# Side-chain edits in a nanobody against a CENP-V/GFA domain-containing protein

A protein surface made of strands and loops poses a mixed chemical problem: its nonpolar side chains, charges and exposed backbone all meet water, and a binder must compensate for whatever water it displaces. Here the surface belonged to a CENP-V/GFA domain-containing protein from Pseudomonadota, and the binder was a nanobody of 124 residues.

Target sequence: MLYQGSCHCGAIAFEAEADAPITEVTSCNCSICRRKGSLLWFVPRAKLTLKTPESAMSTYTFRTHKIEHKFCATCGVSPLAFATAPDGTPMAAVNVRCLPDVELNGLKVNEFDGKSL

Starting nanobody: QVQLVESGGGLVQAGGSLRLSCAASGRTWTVFAMGWFRRAPGKEREFVATINLIEGFTFYTDSVKGRFTISRDHAKNTVSLQMNSLRPEDTAVYYCAASHLWFGSSRHEEWAYWGQGTRVTVSA

Folding the sequences together gives this model.
């Protein structure tokens, strides 16, 4: 399945390939996630195709600097975060609130305590 | 706090198989990943395998790909390492670890919780 995603103003746009419909996501209560309200769906970067330049994404990192939180400097929306797996595989966390075809009311939300991140 | 207890180590002939298990208890909802590291005599601790506890993504060091399989048991808060086609160079103390990072890390310094280790010896 192919999902379209973007920030609000469209300066960041992408497609995400899923093997099945997105029905389950993660809500993390770490300091940044509790402020953003993100609903995270993890995928390899190979399943993500950026439709806009990477330079259109602003990057925020903190603490360990292992996670690159991408956001739009124009509208403030944070659709993606990037990380690297232990074997070097590039990975992404997709904020499914930025995927219009995902029905938010039907999602199973796994609560995760990330306060130490 | 998260406590980790390994089991399943032992002596096995080259070409044989072993299954290691790691039981997690305590504040397990605080960790995103669990995994295995190993330390052979005279060598530094090396990353073996990790599993992300949310989506189930697995990652392996190159030397074990195709031979080792990491898996999780949702009902028991356990992670297992199935080790097939064992070689003498797989001889090591195997440590279970848990991480606050989404996918863990290849660097042992970045892991928050550790088991005491279980010895695996592979004889020629």
């Amino acid at each position: 399945m192919l999902y379209q995603g973007s920030c609000h103003c469209g300066a960041i746009a992408f497609e995400a390939e899923a093997d099945a419909p997105i029905t389950e996501v993660t809500s993390c209560n770490c300091s940044i996630c509790r402020r953003k309200g993100s609903l995270l769906w993890f995928v390899p970067r190979a399943k993500l195709t950026l439709k806009t330049p990477e330079s259109a994404m602003s990057t925020y990192t903190f603490r360990t600097h292992k996670i690159e939180h991408k956001f739009c400097a124009t509208c403030g929306v944070s659709p993606l975060a990037f990380a690297t797996a232990p074997d070097g595989t590039p990975m992404a966390a997709v904020n499914v609130r930025c995927l219009p075809d995902v029905e938010l009311n039907g999602l199973k939300v796994n609560e995760f305590d990330g306060k130490s991140l | 706090q998260v406590q980790l207890v390994e089991s399943g180590g032992g002596l096995v002939q080259a070409g044989g198989s072993l299954r290691l298990s790691c039981a997690a208890s305590g504040r397990t909802w605080t960790v995103f990943a669990m995994g295995w590291f190993r330390r052979a005599p005279g060598k530094e601790r090396e990353f073996v395998a990790t599993i992300n506890l949310i989506e189930g993504f697995t990652f392996y060091t190159d030397s074990v790909k195709g031979r080792f399989t990491i898996s999780r048991d949702h009902a028991k808060n356990t992670v297992s390492l199935q080790m097939n086609s064992l070689r003498p160079e797989d001889t090591a103390v195997y440590y279970c670890a848990a991480s606050h990072l989404w996918f863990g890390s290849s660097r042992h310094e970045e892991w928050a919780y550790w088991g005491q280790g279980t010895r695996v010896t592979v004889s020629a």

All structures and outcomes below were computed from a model and remain unverified by experiment. Residues are numbered sequentially along each chain, without an antibody numbering scheme. Each mutant was compared with the parent sequence, meaning the best design up to that point.

1. F103L, in the binder's CDR3, was expected to lower affinity. Phe103 had rested against the target's Phe42, Ala83, Ala85 and Met91. Leucine is also nonpolar, but may have covered this patch less well than a flat ring. The mutant could not be placed reliably, so its contacts were unknown.

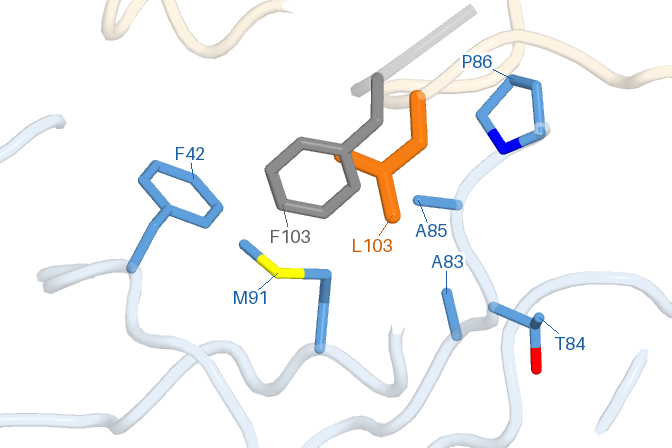
F103L near target Phe42, Ala83, Ala85 and Met91, with the old side chain gray, the new one orange and target residues blue. Dashes in these pictures mark polar contacts in a single prediction; some don't hold up in repeat predictions, and the text doesn't count them.

2. With F32L in CDR1, predicted binding was weaker than for the parent sequence. Phe32 had touched the target's Cys28 and Phe112. No dependable complex emerged with leucine, which may have lacked the favorable interactions that a ring makes with sulfur and other rings.

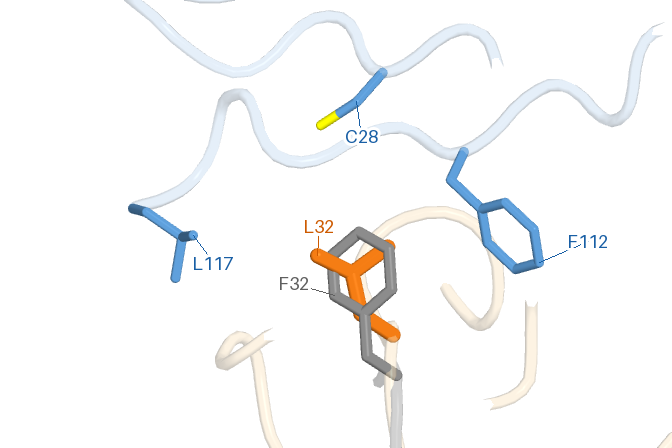
F32L beside target Cys28, Phe112 and Leu117.

3. The CDR1 double mutant W29F/T30S was modelled as binding more strongly than the parent sequence. Phe29 kept the tryptophan's packing and backbone-to-backbone hydrogen bond with target Asp113. Thr30 had also packed there, whereas Ser30 only grazed target Asp113 and Leu117. The binder's Arg27 lost its salt bridge to Asp113, and its Phe59 left target Thr89. These losses did not explain the gain. Both edits were carried forward.

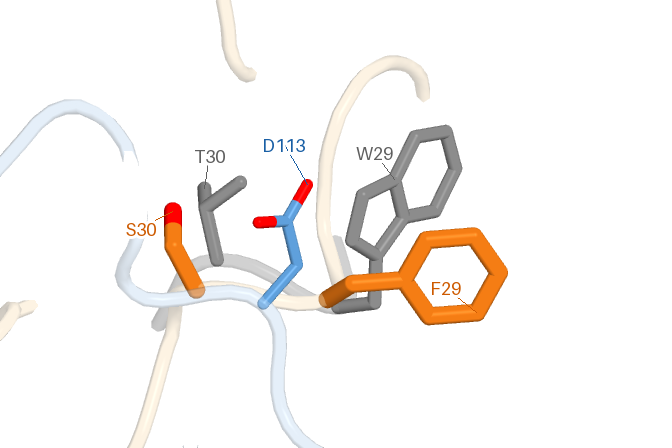
W29F and T30S beside target Asp113.

4. The reversal S30T was judged inconsequential for predicted binding. Thr30 again packed against target Asp113 and the binder's Arg27 salt bridge returned, but its Phe29 lost the backbone hydrogen bond and its Ile54 left target Thr26 and Phe42. Since either residue served at position 30, the preceding gain probably came from W29F. Ser30 stayed.

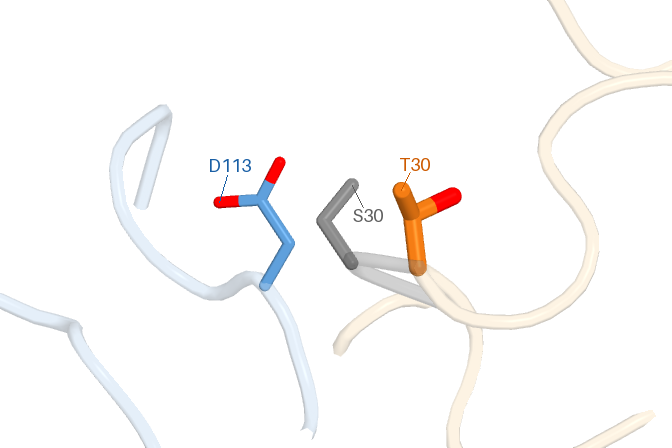
S30T beside target Asp113.

5. Mutant F103Y was predicted to be affinity-lowering. Tyr103 still met target Ala83, Ala85 and Met91 but no longer Phe42, and among other shifts the binder's Phe29 lost its backbone hydrogen bond. Tyrosine adds only a hydroxyl, which was plausibly awkward to accommodate on a nonpolar patch.

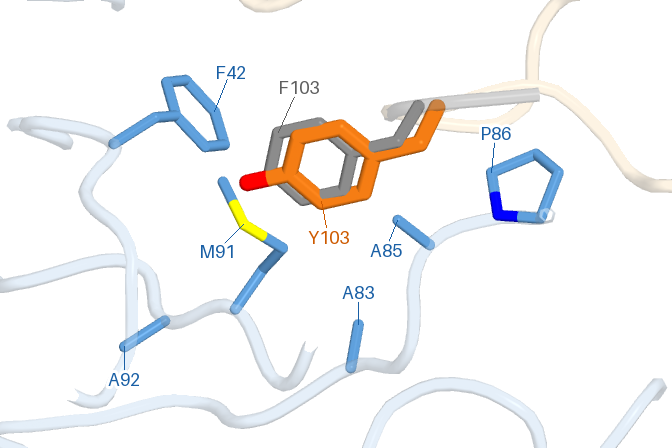
F103Y among target Phe42, Ala83, Ala85 and Met91.

6. With I54T in CDR2, the binder was expected to grip the target better. Ile54 had touched target Thr26, Phe42 and Phe112, while Thr54 touched only Phe42. However, the binder's Phe32 now reached Thr26 and Phe42, and its Arg27 regained the salt bridge. The smaller side chain may have let the nearby ring settle in. The edit was kept.

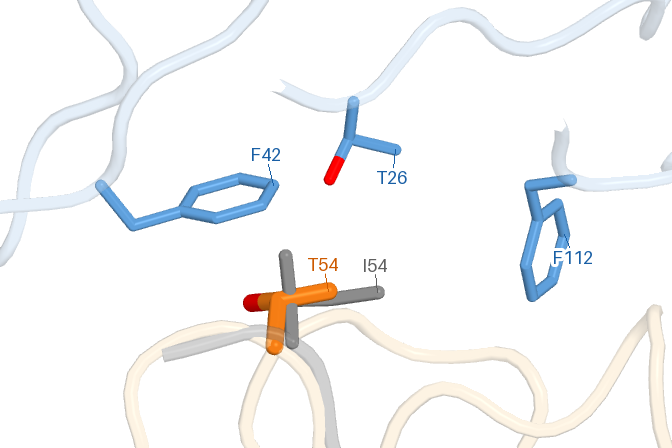
I54T near target Thr26, Phe42 and Phe112.

7. F57W and W102Y together were expected to lower affinity. In CDR2, Trp57 retained target Phe42, Pro44 and Met91 but lost Val43. In CDR3, Trp102 had lain against target Phe42, Ile67, Ala81 and Ala93; Tyr102 kept only Phe42 of these, turning to Phe112 and hydrogen-bonding to Thr26. The whole binder shifted, losing its salt bridge and backbone bond to target Asp113. Neither edit could be blamed alone.

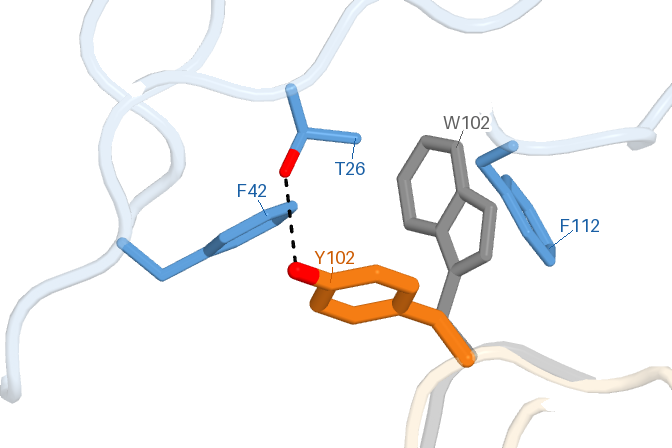
W102Y near target Thr26, Phe42 and Phe112, with the old binder laid onto the new pose.

8. With F59N in CDR2, predicted binding was far weaker than for the parent sequence. Phe59 had spanned target Ala85, Pro86, Asp87, Thr89 and Met91. The model found no convincing arrangement for the mutant, and a small polar amide probably could not replace a ring lying across this loop and its flanks.

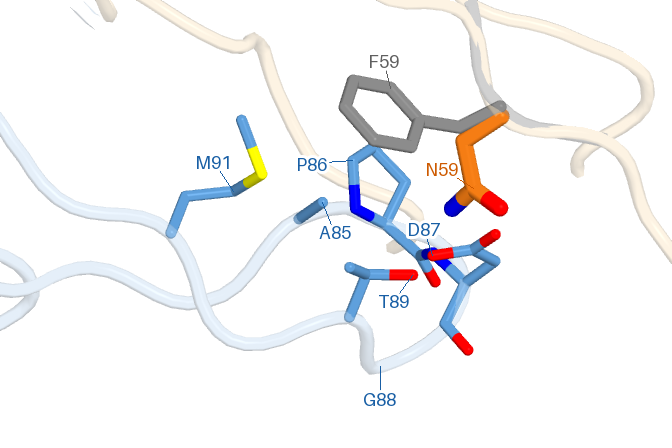
F59N laid onto the earlier design's pose, near target Ala85, Pro86, Asp87, Thr89 and Met91.

9. The W102F mutant was computed to bind far less strongly than the parent sequence. Phe102 touched target Leu40, Phe42 and Ile67 but missed Ala81 and Ala93, and the binder's Phe32 and Thr54 both left Phe42. Tyrosine had missed the same alanines, suggesting that the reach of tryptophan's double ring mattered.

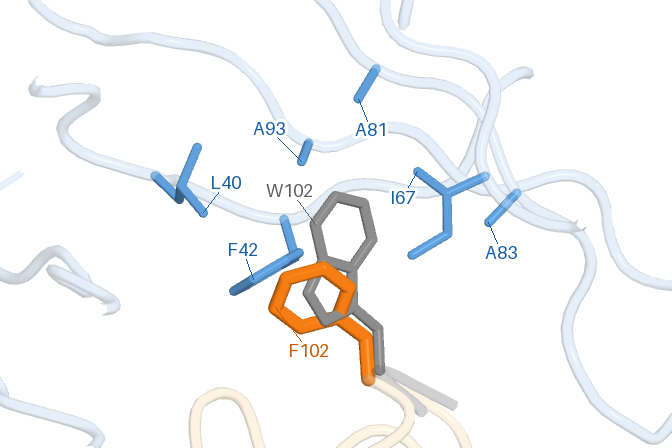
W102F among target Leu40, Phe42, Ile67, Ala81 and Ala93.

10. For E55Q in CDR2, the computed verdict was beneficial. Like glutamate, Gln55 packed against target Phe42 and hydrogen-bonded to its backbone, but it also touched Trp41. The binder's Phe57 meanwhile lost target Val43. A neutral amide costs less to remove from water than a carboxylate, which may explain the gain. The edit joined the parent sequence.

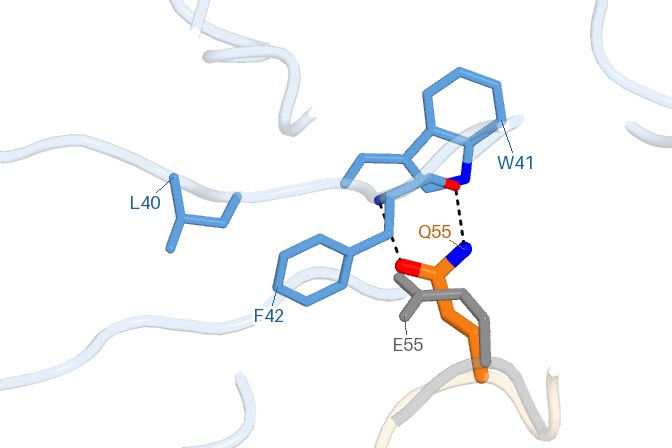
E55Q beside target Leu40, Trp41 and Phe42.

11. Mutant F103S was predicted to be strongly affinity-lowering. Ser103 touched target Pro86 but abandoned Phe42, Ala83, Ala85 and Met91. The binder's Trp102 picked up Met91, apparently without compensating. Small, polar serine presumably left much of the nonpolar patch uncovered.

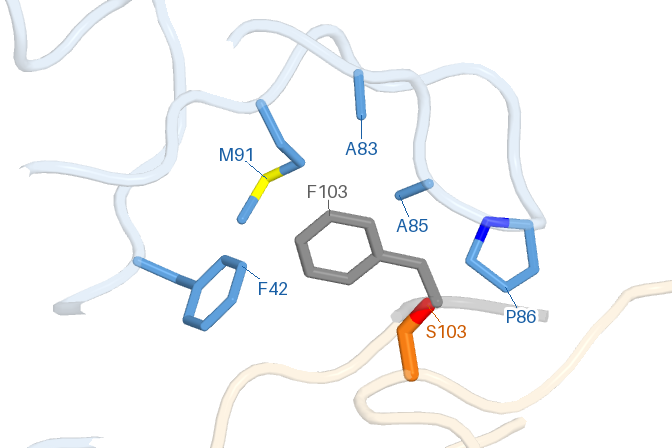
F103S near target Phe42, Ala83, Ala85, Pro86 and Met91.

12. With L101D in CDR3, the modelled grip was about the same. Leu101 had made no consistent contact, whereas Asp101 formed a salt bridge with target Lys66. Such pairs often yield little, because water already stabilizes both charges. The edit was not kept.

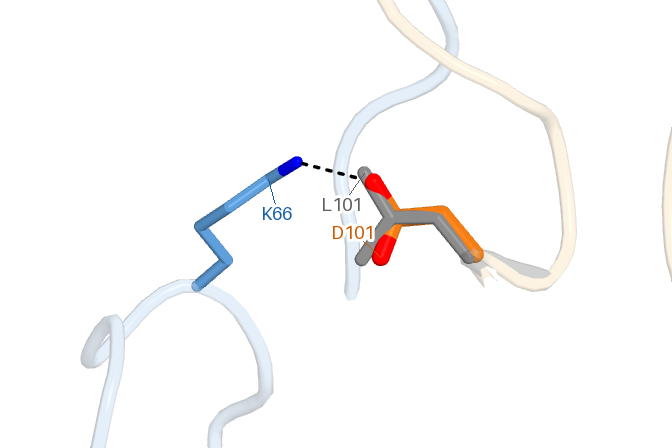
L101D beside target Lys66.

13. F103E with S106I, both in CDR3, was expected to lower affinity greatly. Phe103 had covered the patch around target Phe42 and Met91, and Ser106 had touched target Pro86. The mutant's position on the target was uncertain. A charge on nonpolar surface was a likely burden, although the two edits were not separated.

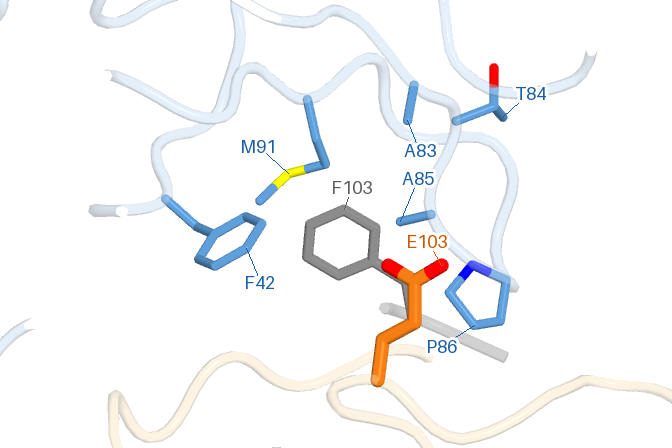
F103E near target Phe42, Ala83, Ala85 and Met91.

14. With F29S in place, predicted binding was about the same as for the parent sequence. Ser29 lost the packing against target Asp113 but kept the backbone hydrogen bond, which needs no particular side chain. The earlier benefit of W29F may therefore have come from removing tryptophan's bulk. Phe29 stayed.

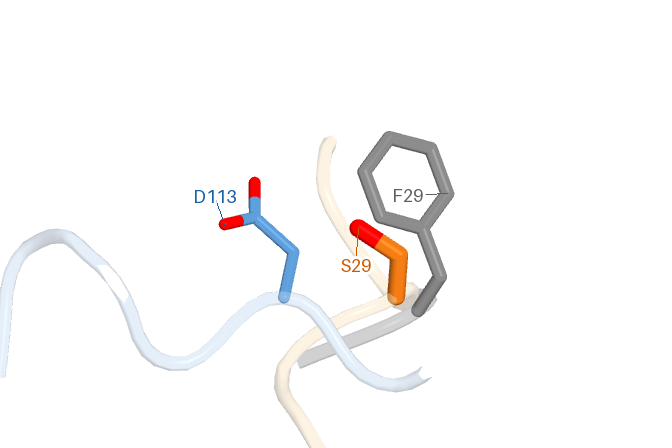
F29S beside target Asp113.

15. The F59T/G104L mutant was modelled as binding far less strongly. Phe59 had covered target Ala85, Pro86, Asp87 and Met91, while Gly104 in CDR3 had just brushed Pro86. No trustworthy complex was obtained. Losing the ring fitted the result for F59N, but leucine could also have crowded the interface or distorted CDR3.

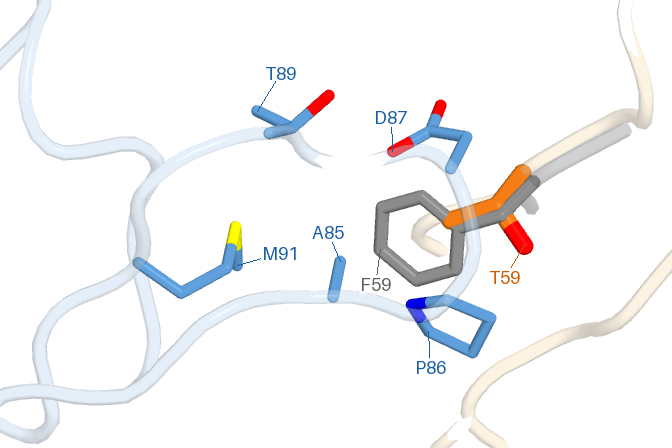
F59T near target Ala85, Pro86, Asp87 and Met91.

16. F57P was judged severely detrimental to predicted binding. Phe57 had packed against target Phe42, Pro44 and Met91, whereas Pro57 scarcely reached Phe42 and Met91. Nearby, the binder's Asn52 moved onto Phe42 and its Thr54 switched to target Thr26. Proline removed the aromatic surface and may also have strained the CDR2 backbone.

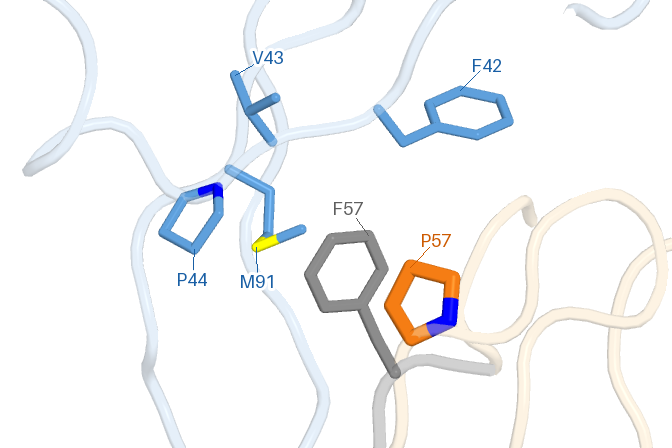
F57P near target Phe42, Val43, Pro44 and Met91.

The best design of the series carried W29F, T30S, I54T and E55Q. It was predicted to bind far better than the start, and its interface was modelled with confidence.

Final nanobody: QVQLVESGGGLVQAGGSLRLSCAASGRTFSVFAMGWFRRAPGKEREFVATINLTQGFTFYTDSVKGRFTISRDHAKNTVSLQMNSLRPEDTAVYYCAASHLWFGSSRHEEWAYWGQGTRVTVSA

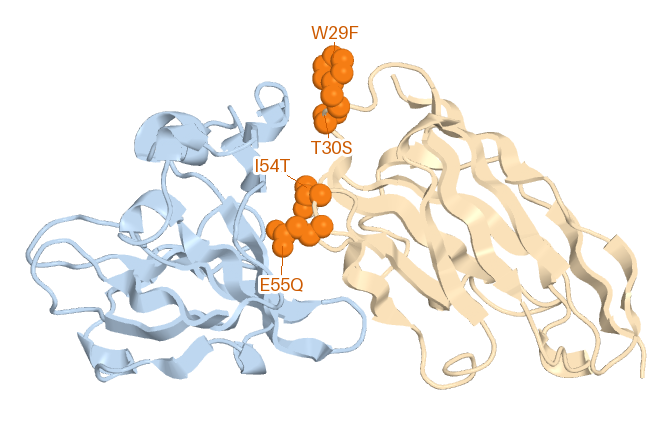
The final complex, with the target pale blue, the binder pale orange and the side chains that differ from the start as orange spheres.

The predictions favored a binder that covered the target's nonpolar surface around Phe42 and Met91 with well-fitted aromatic rings. The binder's Trp102 reached target Ala81 and Ala93, its Phe103 covered Ala83 and Ala85, its Phe57 met Pro44, its Phe59 lay across the Pro86 loop, and its Phe32 met Cys28 and Phe112. Around these rings, the model preferred threonine to isoleucine at binder position 54 and a neutral hydrogen-bonding amide at 55. Position 29 bonded through its backbone and accepted phenylalanine or serine, while an added salt bridge from position 101 offered no clear gain. The edits to avoid were those that shrank the central rings or put a hydroxyl, amide, charge or proline in their place.